The starting design was an antibody Fv set against a bacterial DUF1059 domain-containing protein.

Target: MKQNELGLKNGKWLIANCGNYPSESNCKVVLMAPDNQREDLLDAVVDHAVKCHGHANNRELRNEISKMLETMIVS

Starting design: VH: QVQLQQSGTELMRPGASVKISCKAFGYTFTGYDMNWMKQRPGQGLDWIGYIRPRNDKATNNRKFKGKATLTVDRSSSTAYMELSSLTSEDSAVYYCARAAPIIPYFAYWGQGTLVTVSA VL: DIVLTQSPTYLAVSLGQRATISCRASESVSKGGNSFLHWYQQKPGQPPKLLIYRASDLESGIPARFSGSGSRTDFTLTINPVETDDVATYYCQQSLKRPFTFGSGTKLEIK

In silico complex, binder last:
Amino acid sequence: MKQNELGLKNGKWLIANCGNYPSESNCKVVLMAPDNQREDLLDAVVDHAVKCHGHANNRELRNEISKMLETMIVS
Amino acid sequence: QVQLQQSGTELMRPGASVKISCKAFGYTFTGYDMNWMKQRPGQGLDWIGYIRPRNDKATNNRKFKGKATLTVDRSSSTAYMELSSLTSEDSAVYYCARAAPIIPYFAYWGQGTLVTVSA
Amino acid sequence: DIVLTQSPTYLAVSLGQRATISCRASESVSKGGNSFLHWYQQKPGQPPKLLIYRASDLESGIPARFSGSGSRTDFTLTINPVETDDVATYYCQQSLKRPFTFGSGTKLEIK
Repeated sequence: MKQNELGLKNGKWLIANCGNYPSESNCKVVLMAPDNQREDLLDAVVDHAVKCHGHANNRELRNEISKMLETMIVS
Repeated sequence: QVQLQQSGTELMRPGASVKISCKAFGYTFTGYDMNWMKQRPGQGLDWIGYIRPRNDKATNNRKFKGKATLTVDRSSSTAYMELSSLTSEDSAVYYCARAAPIIPYFAYWGQGTLVTVSA
Repeated sequence: DIVLTQSPTYLAVSLGQRATISCRASESVSKGGNSFLHWYQQKPGQPPKLLIYRASDLESGIPARFSGSGSRTDFTLTINPVETDDVATYYCQQSLKRPFTFGSGTKLEIK
């Protein structure tokens, strides 16, 4: 399935890919959102990290996640 | 204000066991992995392992399997490392360090605990 | 296990000059655009002090004369300009694969 077949709008997207980080569960979850929804994406990734990976829900976690977001251009 | 306070110097005999403590202050103890490192005099650092305080799950470097046992007491926010069957090779400074979430790097270290094993 | 080889083992640099320390990993310590390579300073009788994390990110409170660069297997810590307070041993450390490992160390002296 191509990106366009998923209904993704053209433009800049932010991605959090758990598969790029070592974890006890070998997590493969990928979370993504358009660039203008950065805070919504951060909320979702923090919730995932807290509930599934046991991290403390605090500013440090959110800041670390913010630094690890990757970009992708959909065209 | 994150601080890790380790127990004091231990003078031990071969064959004994010693338990080193690392008391955590200034953060949610159960939300971060606690790591332990060994440093022999004039030498580099060996990673011993870490423990996850939330569920007591420990992961040791195989080099220290059977030598080091990692535990926590959540009620006192304290991590412990027990070294068994001590030999002169265990004489070192031991550090606890809190890992950052997601990508483990160590911004916060205890002051170190010197263990000396002599006949 | 990932072996981290630092060079040089000993480094003497004049005050005000540039010090360059290399860390080479036996296999890549980068994944997904992130490098799991970190740098520490250690003075006698003290625990290691974090300087740089993720290859190039400066830790809070560390002077900007410290910088890090590199990716995959080749990494560099740069101190420019070198000051007397920088006399110490420097270690790289990787956290991509367990067991986490440290480099062999580089001792910086003022000549």

All structures and changes in binding described here were computed, not measured. Residues are numbered sequentially along each chain, not by an antibody scheme.

Heavy-chain CDR-H3 lay at the centre of the interface, with Ile102 among target Tyr21, His55, Leu61, Ile65 and Met68. Around it, heavy-chain Lys57, heavy-chain Arg98 and light-chain Arg54 formed salt bridges with target Glu24, Glu60 and Glu64, respectively. Light-chain CDR-L1 ran along the target from Gly19 to Pro22. This design was the first template, meaning the best design so far, on which each trial was built.

## Trial 1: Heavy-chain Tyr105

Swapping heavy-chain tyrosine 105 to phenylalanine gave a variant predicted to bind about as well as the template. Removing the hydroxyl cost a hydrogen bond to target Glu64, while the ring still rested against that residue. The bond apparently contributed little, and the template stayed as it was.

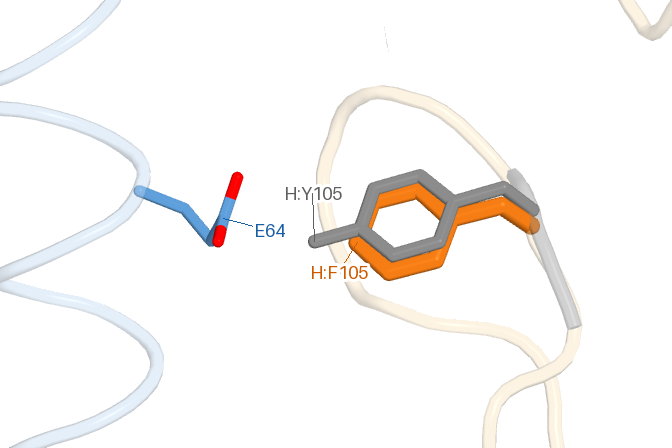
Heavy-chain tyrosine 105 to phenylalanine beside target Glu64, with the old side chain gray, the new one orange and the target blue. These views use one predicted model apiece and draw its polar contacts as dashes; the text follows the consensus of the predictions, so the two can differ.

## Trial 2: Heavy-chain Tyr50 and Arg54

The variant with heavy-chain tyrosine 50 to phenylalanine and arginine 54 to glutamine showed essentially unchanged predicted binding. Phe50 could not keep the hydrogen bond to target Glu24, and Gln54 only grazed target Gly54, where the arginine had packed. Neither swap was kept.

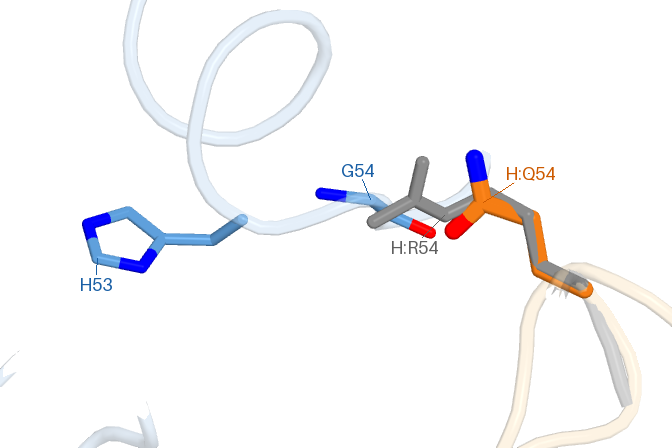
Heavy-chain arginine 54 to glutamine, with target His53 and Gly54.

## Trial 3: Heavy-chain Tyr50 and light-chain Tyr53

For heavy-chain tyrosine 50 to serine with light-chain tyrosine 53 to arginine, the takeaway was that predicted binding held steady. Ser50 lost the bond to target Glu24, and Arg53, in the framework, replaced a hydrogen bond to target Lys67 with a nearby like charge. Water may have softened both changes, as it often does at exposed sites. The template stood.

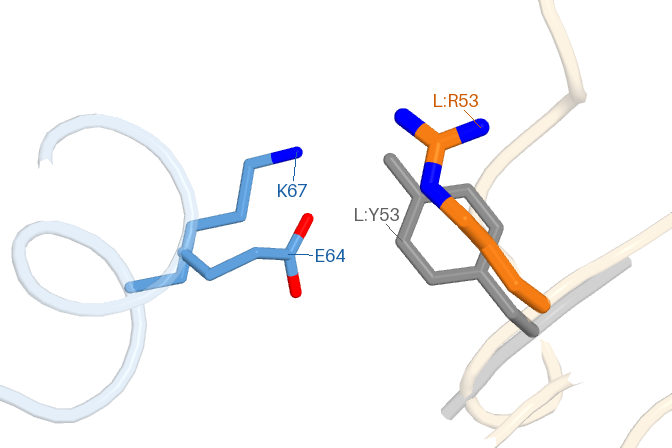
Light-chain tyrosine 53 to arginine, with target Glu64 and Lys67.

## Trial 4: Light-chain Gly33 and Phe36

With light-chain glycine 33 to glutamate and phenylalanine 36 to tyrosine, the modelled complex strengthened. Gly33 had made no lasting contact, whereas Glu33 packed against target Glu70, hydrogen-bonded to it through its own backbone, and bonded to the backbone of target Thr71. Phe36 had rested on target Tyr21 and Pro22. Tyr36 lay against target Pro22 and Met68 and, now carrying a hydroxyl, bonded to the backbone of target Asn20. Either swap could explain the gain, and both entered the template.

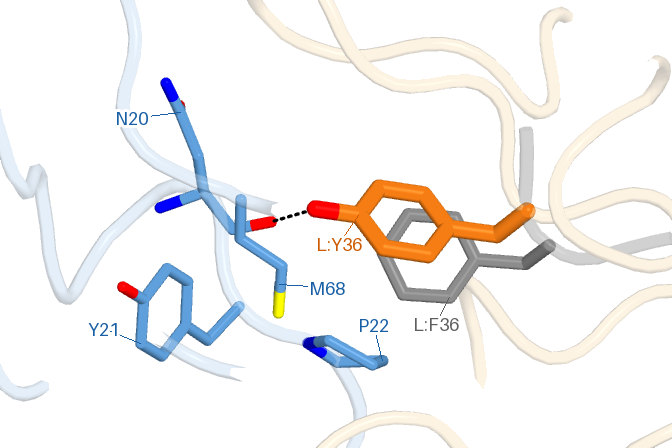
Light-chain phenylalanine 36 to tyrosine, with target Asn20, Tyr21, Pro22 and Met68.

## Trial 5: Heavy-chain Tyr32 and Pro101

The variant with heavy-chain tyrosine 32 to aspartate and proline 101 to leucine was expected to bind far more weakly than the template. Tyr32 had hydrogen-bonded to target Glu60, while Pro101 had packed against target Glu60 and Leu61. The variant could not be placed reliably, so its contacts were unknown. Aspartate may have repelled Glu60, or losing proline may have loosened the loop. Both swaps were dropped.

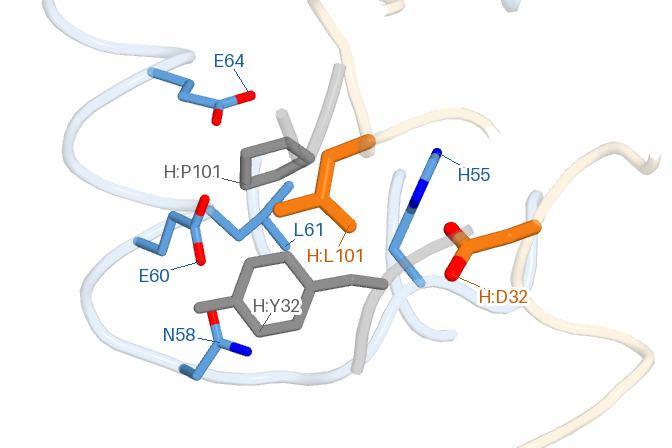
Heavy-chain tyrosine 32 to aspartate and proline 101 to leucine, with target His55, Asn58, Glu60, Leu61 and Glu64.

## Trial 6: Heavy-chain Arg54

Swapping heavy-chain arginine 54 to leucine gave a variant predicted to bind about as tightly as the template. Arginine had only brushed target Gly54, His55 and Ala56, and leucine settled against Gly54. The position seemed to have little need for a charge, and the swap was not kept.

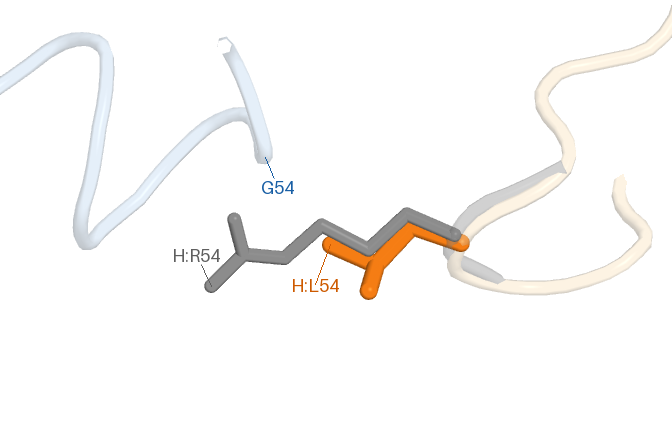
Heavy-chain arginine 54 to leucine beside target Gly54, with the old binder laid onto the new pose.

## Trial 7: Heavy-chain Ile102

The heavy-chain isoleucine 102 to phenylalanine variant showed poorer predicted binding. The ring reached target Glu24 and Ala49 but left Glu64 and Met68, and its backbone hydrogen bond moved from target Glu64 to Ser23. Neighbouring heavy-chain Pro101 and Pro104 also lost contacts, suggesting that the bulky ring displaced the loop. Isoleucine stayed.

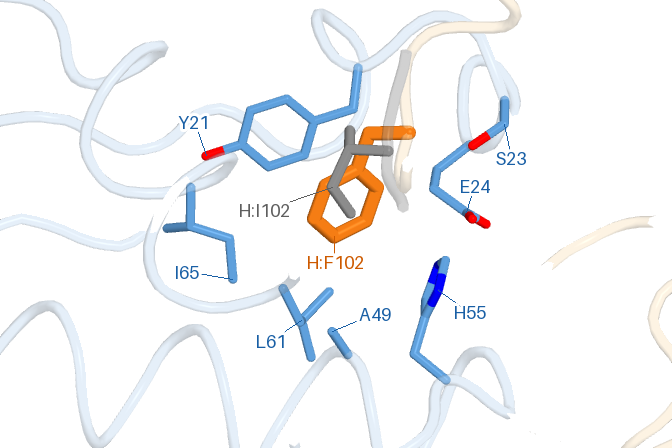
Heavy-chain isoleucine 102 to phenylalanine, with target Tyr21, Ser23, Glu24, Ala49, His55, Leu61 and Ile65.

## Trial 8: Heavy-chain Arg98

For heavy-chain arginine 98 to phenylalanine, the upshot was that predicted binding deteriorated sharply. The salt bridge to target Glu60 vanished, and the uncharged ring found no stable partner on the target. The charge pair was probably important, although arginine may also have supported the loop's shape, since heavy-chain Pro101 and Ile102 both lost backbone bonds to the target. Arginine stayed.

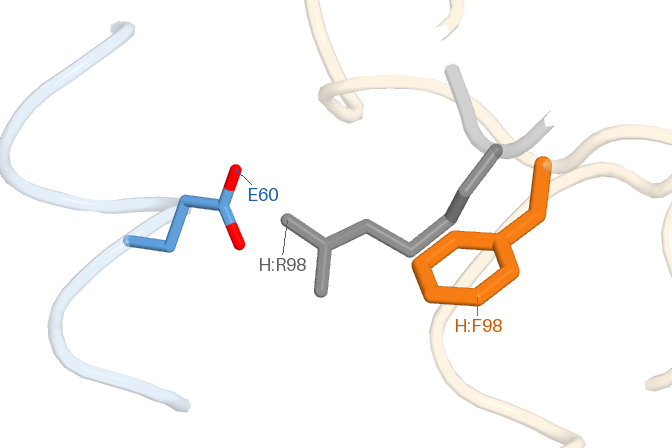
Heavy-chain arginine 98 to phenylalanine, with target Glu60.

## Trial 9: Light-chain Glu33 and Asn34

With light-chain glutamate 33 to tyrosine and asparagine 34 to isoleucine, the modelled complex weakened. Glu33 had hydrogen-bonded to target Glu70 and Thr71, and Asn34 to the backbone of target Met68. Their replacements merely leaned on Glu70 and Met68. This stretch of the target seemed to prefer polar partners, though neither swap could be blamed alone. Both were discarded.

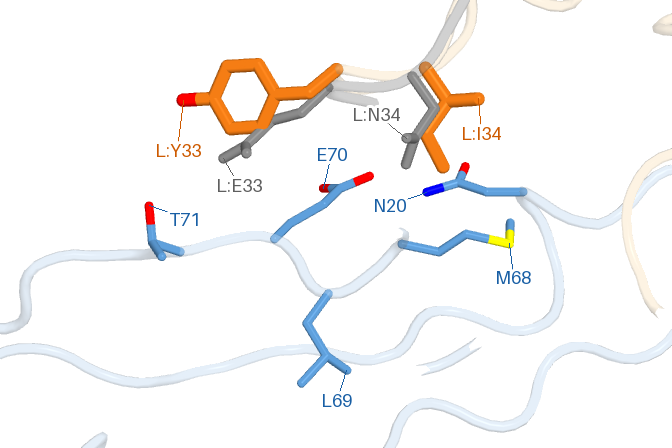
Light-chain glutamate 33 to tyrosine and asparagine 34 to isoleucine, with target Asn20 and Met68 through Thr71.

## Trial 10: Heavy-chain Tyr32 and Ile102

The variant with heavy-chain tyrosine 32 to asparagine and isoleucine 102 to leucine was expected to bind about as tightly as the template. Asn32 gave up most of the contact with target Glu60. Leu102, the same size as isoleucine, kept most of the packing, losing target Met68 but adding backbone bonds to target Ser23. The swaps may have been individually harmless or may have cancelled out, and neither was kept.

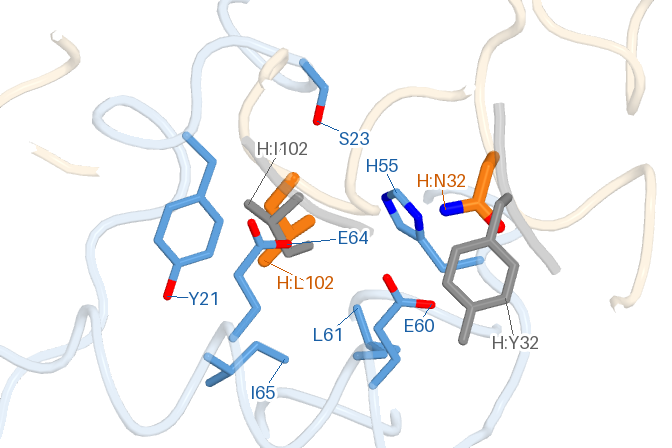
Heavy-chain tyrosine 32 to asparagine and isoleucine 102 to leucine, with target residues including Tyr21, Ser23, Glu60 and Leu61.

## Trial 11: Light-chain Lys31

Swapping light-chain lysine 31 to serine gave a variant predicted to bind much as the template did. Lysine had hydrogen-bonded to the backbone of target Gly19, whereas serine bonded to target Asn20, against which both packed. One polar contact apparently stood in for another, and the template was unchanged.

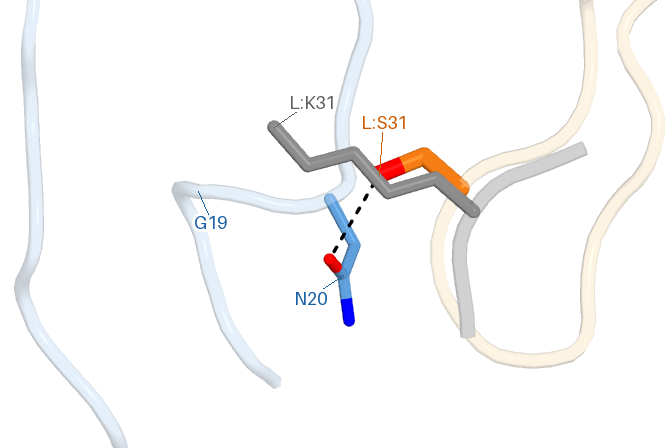
Light-chain lysine 31 to serine, with target Gly19 and Asn20.

## Trial 12: Light-chain Tyr36

The light-chain tyrosine 36 to proline variant showed poorer predicted binding. Proline lost both the hydrogen bond to target Asn20 and the packing against target Pro22 and Met68. It was probably too short to span the gap and may also have strained the backbone. Tyrosine stayed.

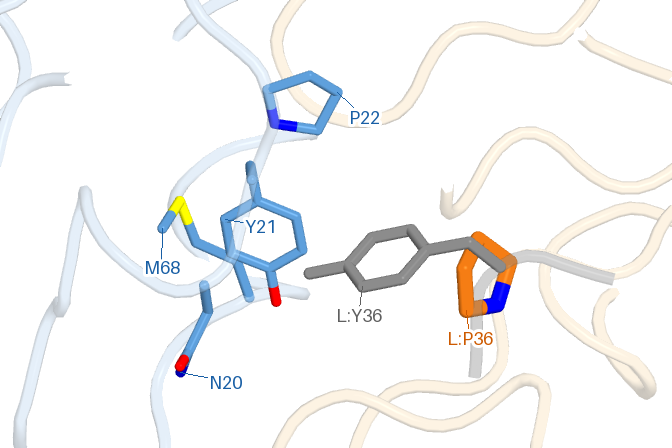
Light-chain tyrosine 36 to proline, with target Asn20, Tyr21, Pro22 and Met68.

## Trial 13: Heavy-chain Ile103

For heavy-chain isoleucine 103 to serine, the takeaway was that predicted binding improved. Isoleucine had packed against target Met68 and bonded through its backbone to target Glu64, yet serine hardly reached either. Elsewhere, heavy-chain Tyr50 and Arg52 gained hydrogen bonds while Pro101 and Ile102 lost them. The contacts did not clearly explain the gain. Ser103 joined the template.

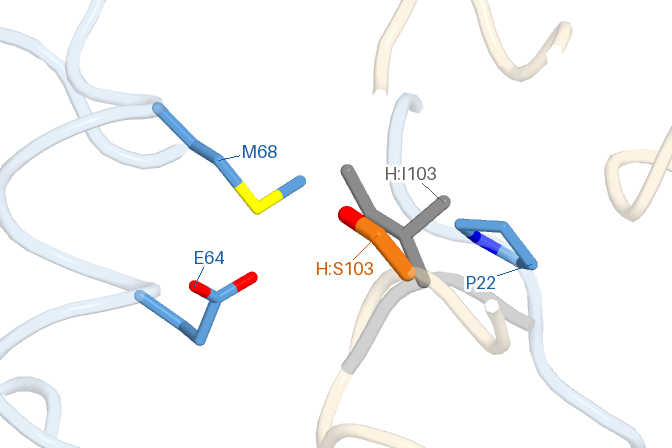
Heavy-chain isoleucine 103 to serine, with target Pro22, Glu64 and Met68.

## Trial 14: Heavy-chain Gly31 and Ala100

With heavy-chain glycine 31 to glutamate and alanine 100 to serine, the modelled complex strengthened. Both old residues had only skimmed the target. Glu31 now rested on target Ala56 and hydrogen-bonded to target Asn58, while Ser100 bonded to target Glu64 as heavy-chain Tyr105 let go of it. Heavy-chain Ser103 also bonded to Glu64 in this design. Small hydroxyl side chains suit a carboxylate, but the credit could not be divided between the swaps. Both joined the template.

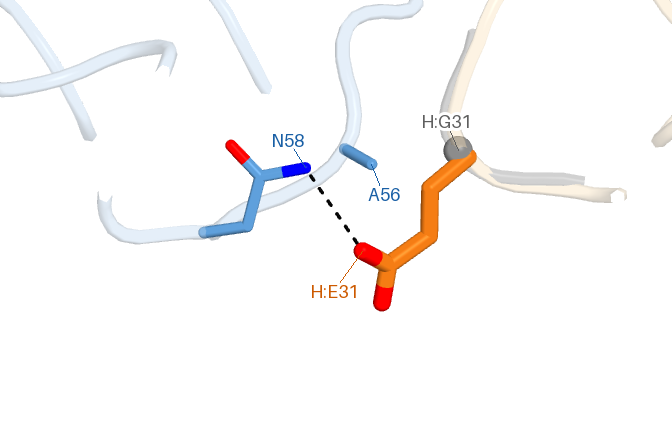
Heavy-chain glycine 31 to glutamate, with target Ala56 and Asn58.

## Trial 15: Heavy-chain Ile102

The heavy-chain isoleucine 102 to alanine variant was expected to bind about as tightly as the template. Alanine lost the packing against target Tyr21, His55 and Leu61 but still touched Glu64 and Met68 and kept the backbone bond to Glu64. Despite its central place, the larger side chain seemed dispensable in this template. The swap was not kept.

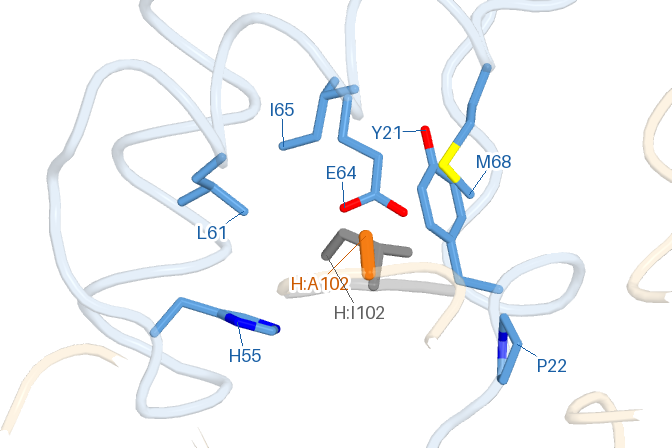
Heavy-chain isoleucine 102 to alanine, with target residues including Tyr21, His55, Leu61, Glu64 and Met68.

## Trial 16: Heavy-chain Ser103 and Tyr105

Swapping heavy-chain serine 103 to valine and tyrosine 105 to arginine gave a variant predicted to bind far less tightly than the template. Arg105 formed a salt bridge with target Glu64, which tyrosine had scarcely reached. However, Val103 traded serine's bonds to Glu64 for packing against target Met68, and heavy-chain Ser100 and Ile102 lost their bonds to Glu64 too. The new charge pair apparently could not replace that network, though neither swap was tested alone. Both were dropped.

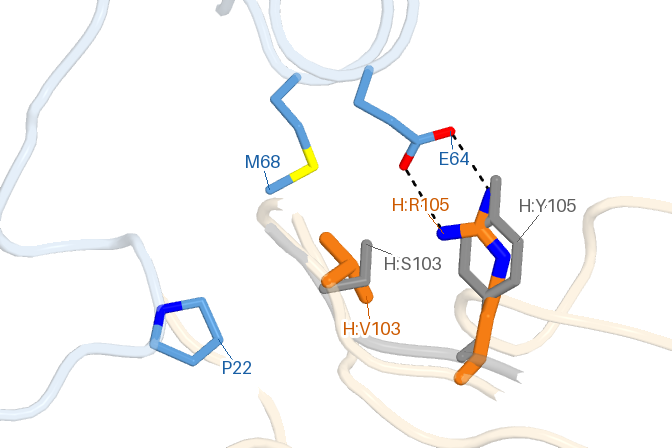
Heavy-chain serine 103 to valine and tyrosine 105 to arginine, with target Pro22, Glu64 and Met68.

## The final design and the target's preferences

The best design was the template from trial 14, predicted to bind far better than the start, with a confidently modelled interface. It carried the new light-chain Glu33 and Tyr36 and heavy-chain Glu31, Ser100 and Ser103.

Final design: VH: QVQLQQSGTELMRPGASVKISCKAFGYTFTEYDMNWMKQRPGQGLDWIGYIRPRNDKATNNRKFKGKATLTVDRSSSTAYMELSSLTSEDSAVYYCARASPISPYFAYWGQGTLVTVSA VL: DIVLTQSPTYLAVSLGQRATISCRASESVSKGENSYLHWYQQKPGQPPKLLIYRASDLESGIPARFSGSGSRTDFTLTINPVETDDVATYYCQQSLKRPFTFGSGTKLEIK

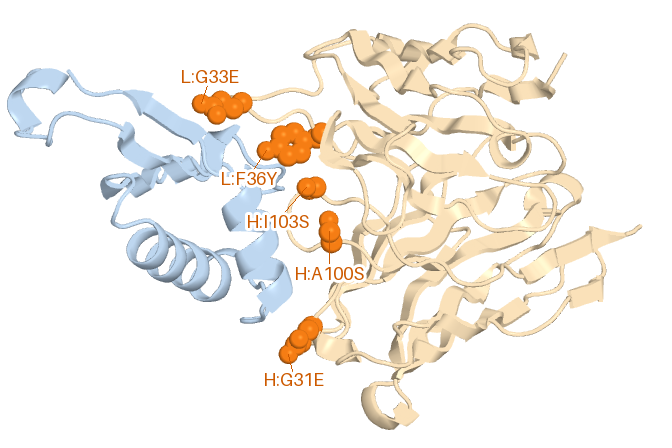
The whole final complex, with the target pale blue, the binder pale orange and the side chains that differ from the start as orange spheres.

In the heavy chain, the predictions favored arginine at 98 facing target Glu60, and small hydrogen-bonding side chains at 100 and 103 around target Glu64. Position 102 accepted aliphatic residues, even alanine, more readily than an aromatic ring. At the edges, paired swaps pointed to polar residues: heavy-chain Glu31 at target Asn58, and light-chain Glu33 and Asn34 along target Met68 to Thr71. Light-chain 36 did best in designs with tyrosine, which could both pack and hydrogen-bond. Heavy-chain 50 and 54 and light-chain 31 and 53 tolerated the swaps tried.

The predictions argued against phenylalanine at heavy-chain 98 or 102 and proline at light-chain 36. They also disfavored heavy-chain Asp32 with Leu101, heavy-chain Val103 with Arg105, and light-chain Tyr33 with Ile34. Overall, they favored keeping CDR-H3 compact and giving the target's acidic side chains and exposed backbone well-placed polar partners.